Designing an antibody against a streptococcal DUF6287 protein

A tyrosine on a loop is the lone aromatic residue in this binding site, which also includes hydrophobic strand residues, glycine-containing loops and several charged side chains. The target is a DUF6287 domain-containing protein from Streptococcus canis, possibly just one domain of it, and the binder is an antibody Fv. Every structure and binding effect here is predicted by computation, with no experimental measurements.

Target sequence: MDLESIKQGNFSSISGTWRRARDGSTLVFDNQGLTDQSLELSISIVDGNVIGSLKQNDSMTGGSIVVFLPAGVSHPYATNEAPDKSDQTKERIWSGNGIAYDDSDFYYKVGN

Starting antibody: VH: EVQLQQSGPELVKPGASVKVSCKASGYTFTLYDLYWVKQNHGESLEWIAYINTRFGIAFYNQKFQGKATVTLDKSSSTAFMHLNSLTSEDSAVYYCARLDIKELFWGQGTLVTVSA VL: QAVVTQESALTTSPGETVTLTCRSSTGAVANVYEVNWVQEKPDHLFSGLIGVNNNKSPGVPARFSGSLTGDKAVLTITGAQTEDEAIYFCALDYWSALVFGGGTKLTVL

Numbering is sequential along each chain. Antibody residues are marked VH or VL, and unmarked residues belong to the target. Each candidate is made from, and compared with, the baseline: the best design so far.

1. What happens on changing VH threonine 53 to aspartate and isoleucine 57 to phenylalanine in CDR-H2, with leucine 99 to tyrosine in CDR-H3? The candidate is predicted to impair binding greatly. VH Phe57 rests on Ile51 and Ile65, as the isoleucine does, while VH Asp53 has no steady partner and VH Tyr99 only grazes the target. The antibody shifts, and VH Phe59 loses Ser53, perhaps because the larger rings fit poorly.

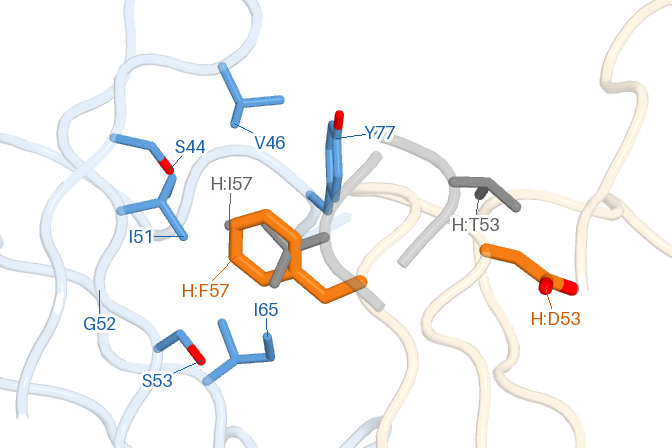
VH isoleucine 57 to phenylalanine and threonine 53 to aspartate near Ile51, Ile65 and Tyr77, with old side chains gray, new ones orange and target residues blue. In every panel, a dashed line is a polar contact in that particular model; some don't hold up in repeat predictions, and the text doesn't count them.

2. How do VH threonine 30 to valine, phenylalanine 55 to tryptophan, phenylalanine 59 to serine and aspartate 100 to threonine fare? Together they are predicted to impair binding severely. No reliable binding arrangement emerges. In the baseline, VH positions 30 and 100 contribute little contact, but the CDR-H2 rings contribute much: VH Phe55 lies on Val46, Asn49 and Ile51, and VH Phe59 spans Ser53, Lys55 and Gly62 through Ile65. Serine probably cannot cover that surface.

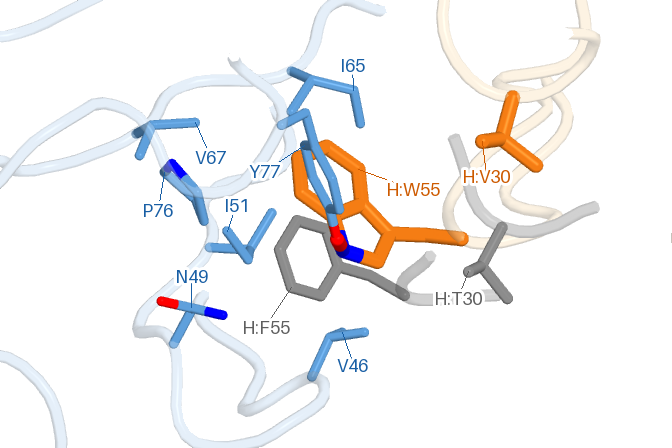
VH phenylalanine 55 to tryptophan and threonine 30 to valine, shown with Val46, Asn49, Ile51 and Tyr77.

3. What about VH isoleucine 101 to arginine, with VL valine 32 to phenylalanine, tyrosine 33 to histidine and aspartate 93 to arginine? This set is predicted to improve binding and becomes the baseline. In CDR-H3, VH Arg101 keeps the isoleucine's packing on Ile99, adds Ala100 and forms salt bridges with Asp102 and Asp105, a plausible charge match. Previously unengaged positions join in: VL Phe32 in CDR-L1 meets Asp23, and VL Arg93 in CDR-L3 hydrogen-bonds to the Asn97 backbone. VL His33 has no steady contact, and VL Trp95 gives up backbone bonds to Gly62 and Gly63.

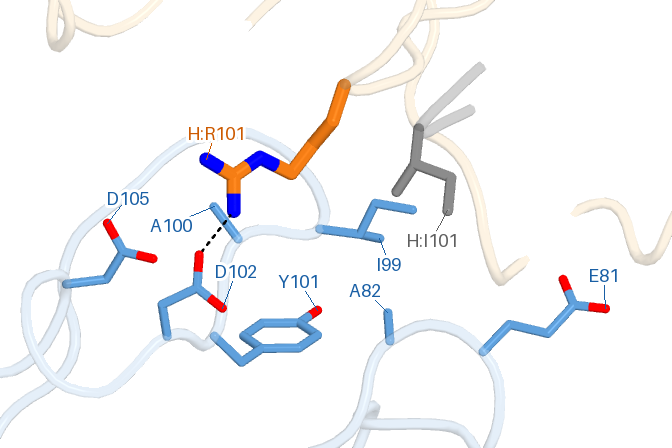
VH isoleucine 101 to arginine beside Ile99, Ala100, Asp102 and Asp105.

4. What follows from VH leucine 31 to phenylalanine and isoleucine 57 to leucine, plus VL serine 96 to asparagine? The candidate is predicted to impair binding sharply. VH Phe31 in CDR-H1 adds Ile99 to its Thr79 contact, but VH Leu57 loses Ile51. In CDR-L3, VL Ser96 hydrogen-bonds to the backbone of Thr61 and Gly63, whereas asparagine holds only Gly63. Its neighbors lose backbone bonds too, suggesting a disturbed fit between the loops.

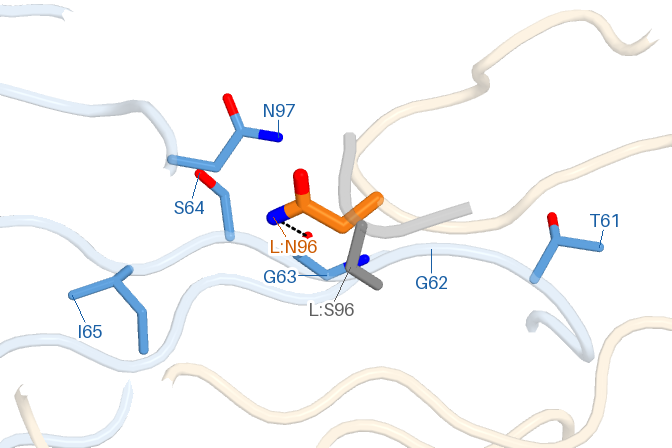
VL serine 96 to asparagine beside Thr61, Gly62, Gly63 and Asn97.

5. Where do VH asparagine 52 to aspartate, lysine 102 to tyrosine and leucine 104 to serine lead? They are predicted to improve binding, and all are carried forward. In CDR-H2, the baseline's VH Asn52 only packs against Ile65. Aspartate also reaches Tyr77 and restores a hydrogen bond present at the start; a carboxylate is a good acceptor for a tyrosine hydroxyl. In CDR-H3, VH Tyr102 brushes Ile99 and Asp102, where lysine has no steady contact, and VH Ser104 stays unengaged.

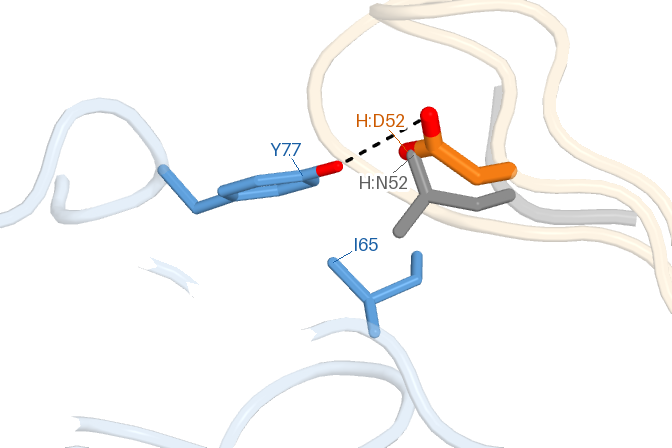
VH asparagine 52 to aspartate with Ile65 and Tyr77.

6. What is the effect of VH leucine 31 to alanine and tyrosine 32 to lysine, with VL alanine 97 to tyrosine? The combination is predicted to impair binding heavily. VH Ala31 loses Thr79, although VH Lys32 still lies against Ile99. In CDR-L3, VL Tyr97 touches Thr61 without the alanine's backbone hydrogen bond. The bond from VH Asp52 to Tyr77 also disappears, so the cost may be spread across the interface.

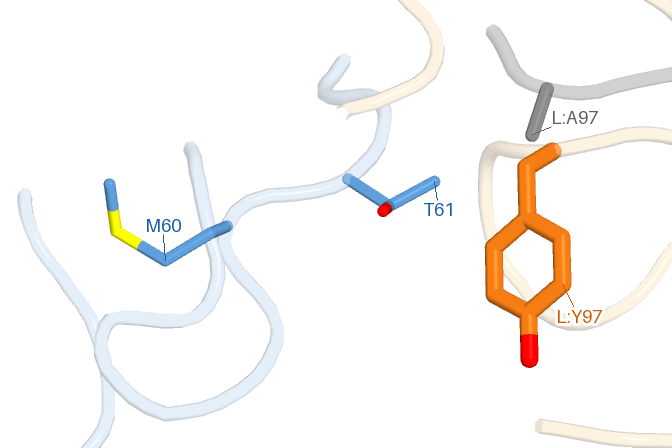
VL alanine 97 to tyrosine next to Met60 and Thr61.

7. How does the antibody respond to VH leucine 31 to tyrosine and leucine 99 to isoleucine, with VL asparagine 54 to glycine? This candidate is predicted to improve binding, so it is the new baseline. VH Tyr31 packs on Thr79 just as leucine does, and neither VH position 99 nor VL position 54, in CDR-L2, has a steady contact before or after. VH Tyr50 gains Ile65, but the contacts do not clearly explain the result.

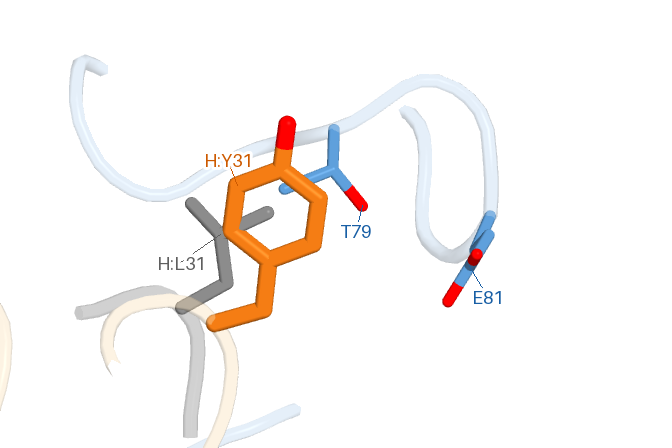
VH leucine 31 to tyrosine near Thr79 and Glu81.

8. What comes of VH tyrosine 31 to phenylalanine and tyrosine 50 to glycine, alongside VL tyrosine 94 to lysine? These changes are predicted to impair binding by a wide margin. VH Phe31 trades Thr79 for Ile99. Glycine removes the CDR-H2 ring that covers Ile65 and Asn97, probably leaving a gap. In CDR-L3, VL Lys94 gives up Thr61 and merely skims Gln56, while VH Asp52 loses Tyr77.

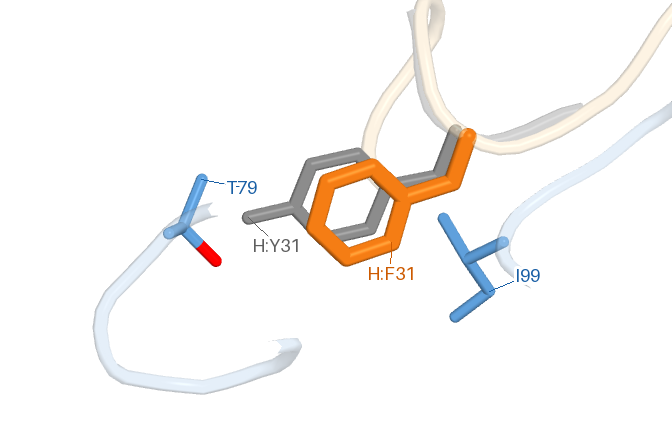
VH tyrosine 31 to phenylalanine with Thr79 and Ile99, the old binder overlaid on the new pose.

9. And VH tyrosine 31 to aspartate, tyrosine 32 to phenylalanine and phenylalanine 55 to tyrosine? They are predicted to impair binding substantially. VH Asp31 leaves Thr79, while VH Phe32 keeps Ile99. VH Tyr55 retains Val46, Ile51 and Tyr77 and gains Ile65, but loses Asn49 and Pro76. Its hydroxyl may sit awkwardly in this largely nonpolar patch. VH Asp52 again separates from Tyr77.

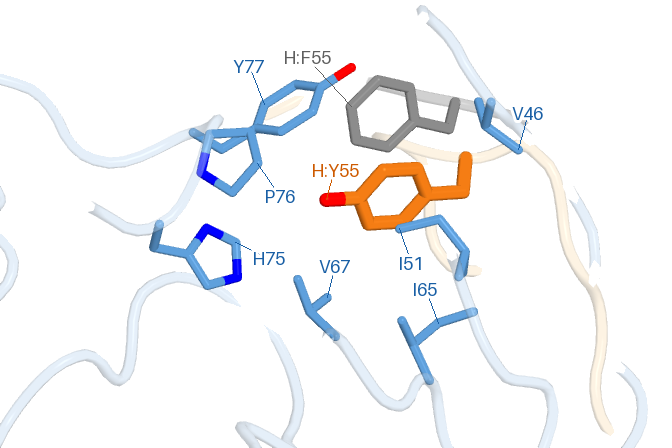
VH phenylalanine 55 to tyrosine among Val46, Ile51, Ile65, Pro76 and Tyr77.

10. What do VH aspartate 100 to phenylalanine and tyrosine 102 to leucine do alongside VL tyrosine 94 to glycine? The set is predicted to impair binding greatly. VH Phe100 packs on Asn97 and Gly98, where aspartate only brushes Ile99. However, VH Leu102 cannot make the tyrosine's hydrogen bond to Asp102, VL Gly94 loses Thr61, and VH Asp52 loses Tyr77. The new packing apparently does not compensate.

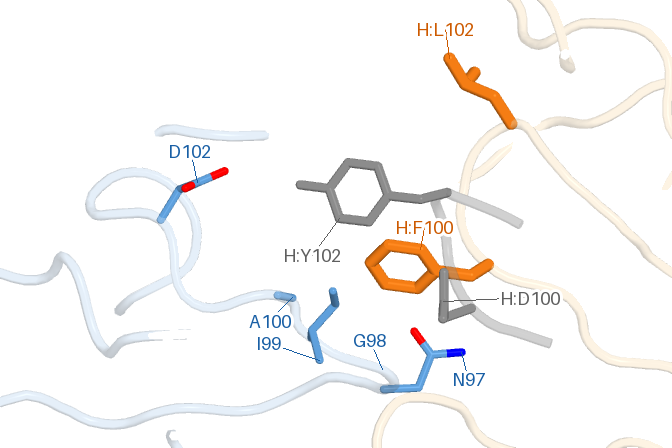
VH aspartate 100 to phenylalanine and tyrosine 102 to leucine along Asn97, Gly98, Ile99, Ala100 and Asp102.

11. What if CDR-L3 takes VL tryptophan 95 to glycine, serine 96 to threonine and alanine 97 to leucine? The candidate is predicted to impair binding severely, and its placement on the target is uncertain. In the baseline, VL Trp95 covers Leu39, Leu54 through Gln56, Thr61, Gly63 and Ser64, while VL Ser96 and VL Ala97 hydrogen-bond to the target backbone. Removing the broad indole ring is a likely cause, though it is not tested alone.

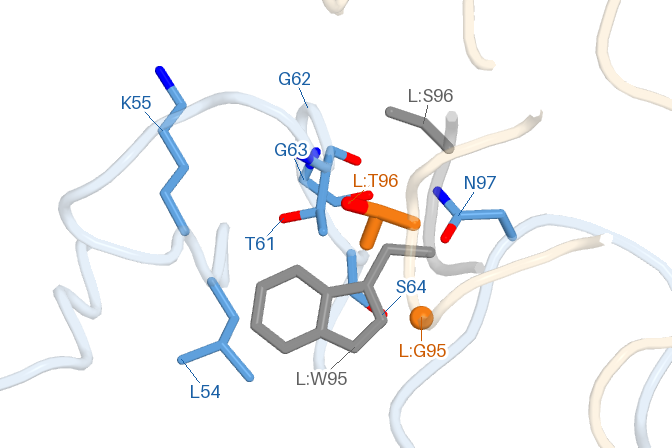
VL tryptophan 95 to glycine and serine 96 to threonine near Leu54, Lys55 and Thr61 through Ser64, with the variant overlaid on the earlier pose.

12. How about VH tyrosine 32 to alanine, tyrosine 50 to tryptophan and isoleucine 57 to threonine? This trio is predicted to impair binding markedly. The model finds no dependable pose. In the baseline, VH Tyr32 covers Ile99, VH Tyr50 covers Ile65 and Asn97, and VH Ile57 meets Ile51 and Ile65. Alanine and threonine offer less nonpolar surface, and tryptophan may be the wrong shape.

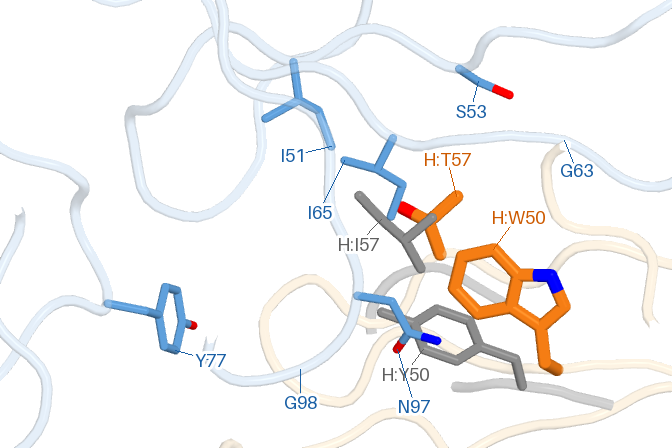
VH isoleucine 57 to threonine and tyrosine 50 to tryptophan near Ile51, Ile65 and Asn97.

13. What results from VH aspartate 33 to glutamate, phenylalanine 59 to threonine and arginine 101 to asparagine, plus VL tyrosine 94 to asparagine? Together they are predicted to impair binding sharply, leaving no trustworthy pose. The changes remove the rings at VH 59 and VL 94 and the charge that pairs with Asp105. They also lengthen VH Asp33, which hydrogen-bonds from CDR-H1 to the Gly98 backbone. Any of these could contribute.

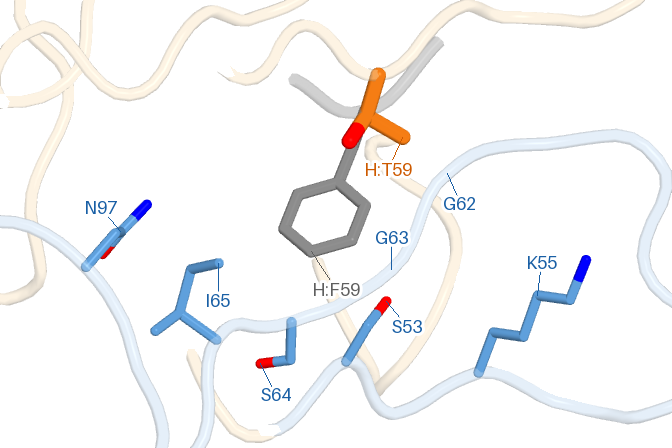
VH phenylalanine 59 to threonine beside Ser53, Lys55 and Gly62 through Ile65.

14. How do VH tyrosine 32 to phenylalanine, VL phenylalanine 32 to isoleucine and VL serine 96 to alanine compare with the baseline? They are predicted to impair binding considerably. VH Phe32 scarcely reaches Ile99, and VL Ile32 keeps Asp23 but loses Arg22. VL Ala96 makes backbone bonds to Thr61 and Gly63 but lacks the hydroxyl that lets serine add side-chain bonds, which may matter here. VH Asp52 also loses Tyr77.

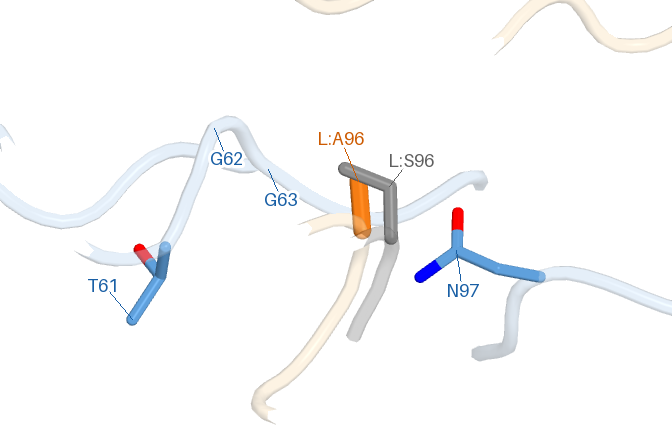
VL serine 96 to alanine with Thr61, Gly62, Gly63 and Asn97.

15. What happens with VH tyrosine 31 to leucine, VL phenylalanine 32 to isoleucine and VL glutamate 34 to aspartate? The candidate is predicted to impair binding, though not drastically. Much survives: VH Leu31 meets Thr79, VL Ile32 packs on Arg22 and Asp23, and VL Asp34 preserves the CDR-L1 salt bridge to Arg22. Small losses may add up, as VL position 32 drops its backbone bond to Arg22, VH Tyr50 leaves Ile65 and VH Arg101 leaves Ala100.

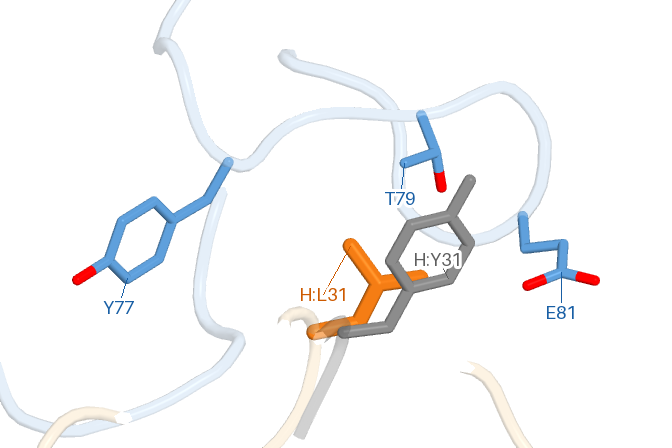
VH tyrosine 31 to leucine near Tyr77, Thr79 and Glu81.

16. What about VH aspartate 33 to glycine and arginine 101 to lysine, with VL serine 96 to phenylalanine? These changes are predicted to impair binding greatly. VH Lys101 forms salt bridges with Asp102 and Asp105, but VH Gly33 loses the bond to Gly98. VL Phe96 packs on Gly63 through Ile65, Gly96 and Asn97 at the expense of the serine's side-chain hydrogen bonds, and VH Asp52 loses Tyr77. Extra bulk seems a poor substitute for those polar contacts.

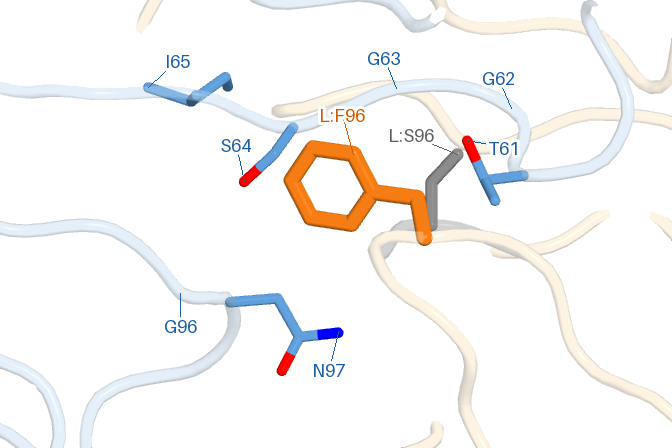
VL serine 96 to phenylalanine among Thr61 through Ile65, Gly96 and Asn97.

The best design overall is candidate 7, which includes the changes from candidates 3 and 5. It is predicted to bind far better than the starting antibody, with a confidently modelled interface.

Final antibody: VH: EVQLQQSGPELVKPGASVKVSCKASGYTFTYYDLYWVKQNHGESLEWIAYIDTRFGIAFYNQKFQGKATVTLDKSSSTAFMHLNSLTSEDSAVYYCARIDRYESFWGQGTLVTVSA VL: QAVVTQESALTTSPGETVTLTCRSSTGAVANFHEVNWVQEKPDHLFSGLIGVNGNKSPGVPARFSGSLTGDKAVLTITGAQTEDEAIYFCALRYWSALVFGGGTKLTVL

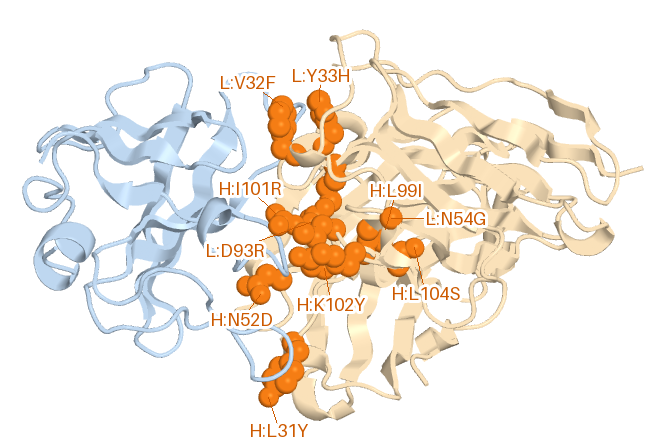
The final complex, with the target pale blue, the binder pale orange and side chains that differ from the start as orange spheres.

What does this target want? Because changes always come in groups, preferences at single positions remain inferences. The predictions favor nonpolar cover from CDR-H2 over the strands around Val46, Ile51 and Ile65, using VH Tyr50, VH Phe55, VH Ile57 and VH Phe59. They also favor an acceptor for Tyr77, supplied by VH Asp52. At the Thr61 to Gly63 loop, they favor aromatic VL Tyr94 and VL Trp95, followed by small VL Ser96 and VL Ala97 that hydrogen-bond to the target backbone.

Around this core, the favored design sets VH Arg101 against Asp105, VH Tyr102 against Asp102, and VL Glu34 and VL Phe32 against Arg22. VH Asp33 and VL Arg93 bond to the backbone of Gly98 and Asn97, while VH Tyr31 and VH Tyr32 cover Thr79 and Ile99. The predictions argue against stripping out the central rings, reshaping VH Phe55 or VH Ile57, replacing VL Ser96, or gaining packing at the cost of established hydrogen bonds.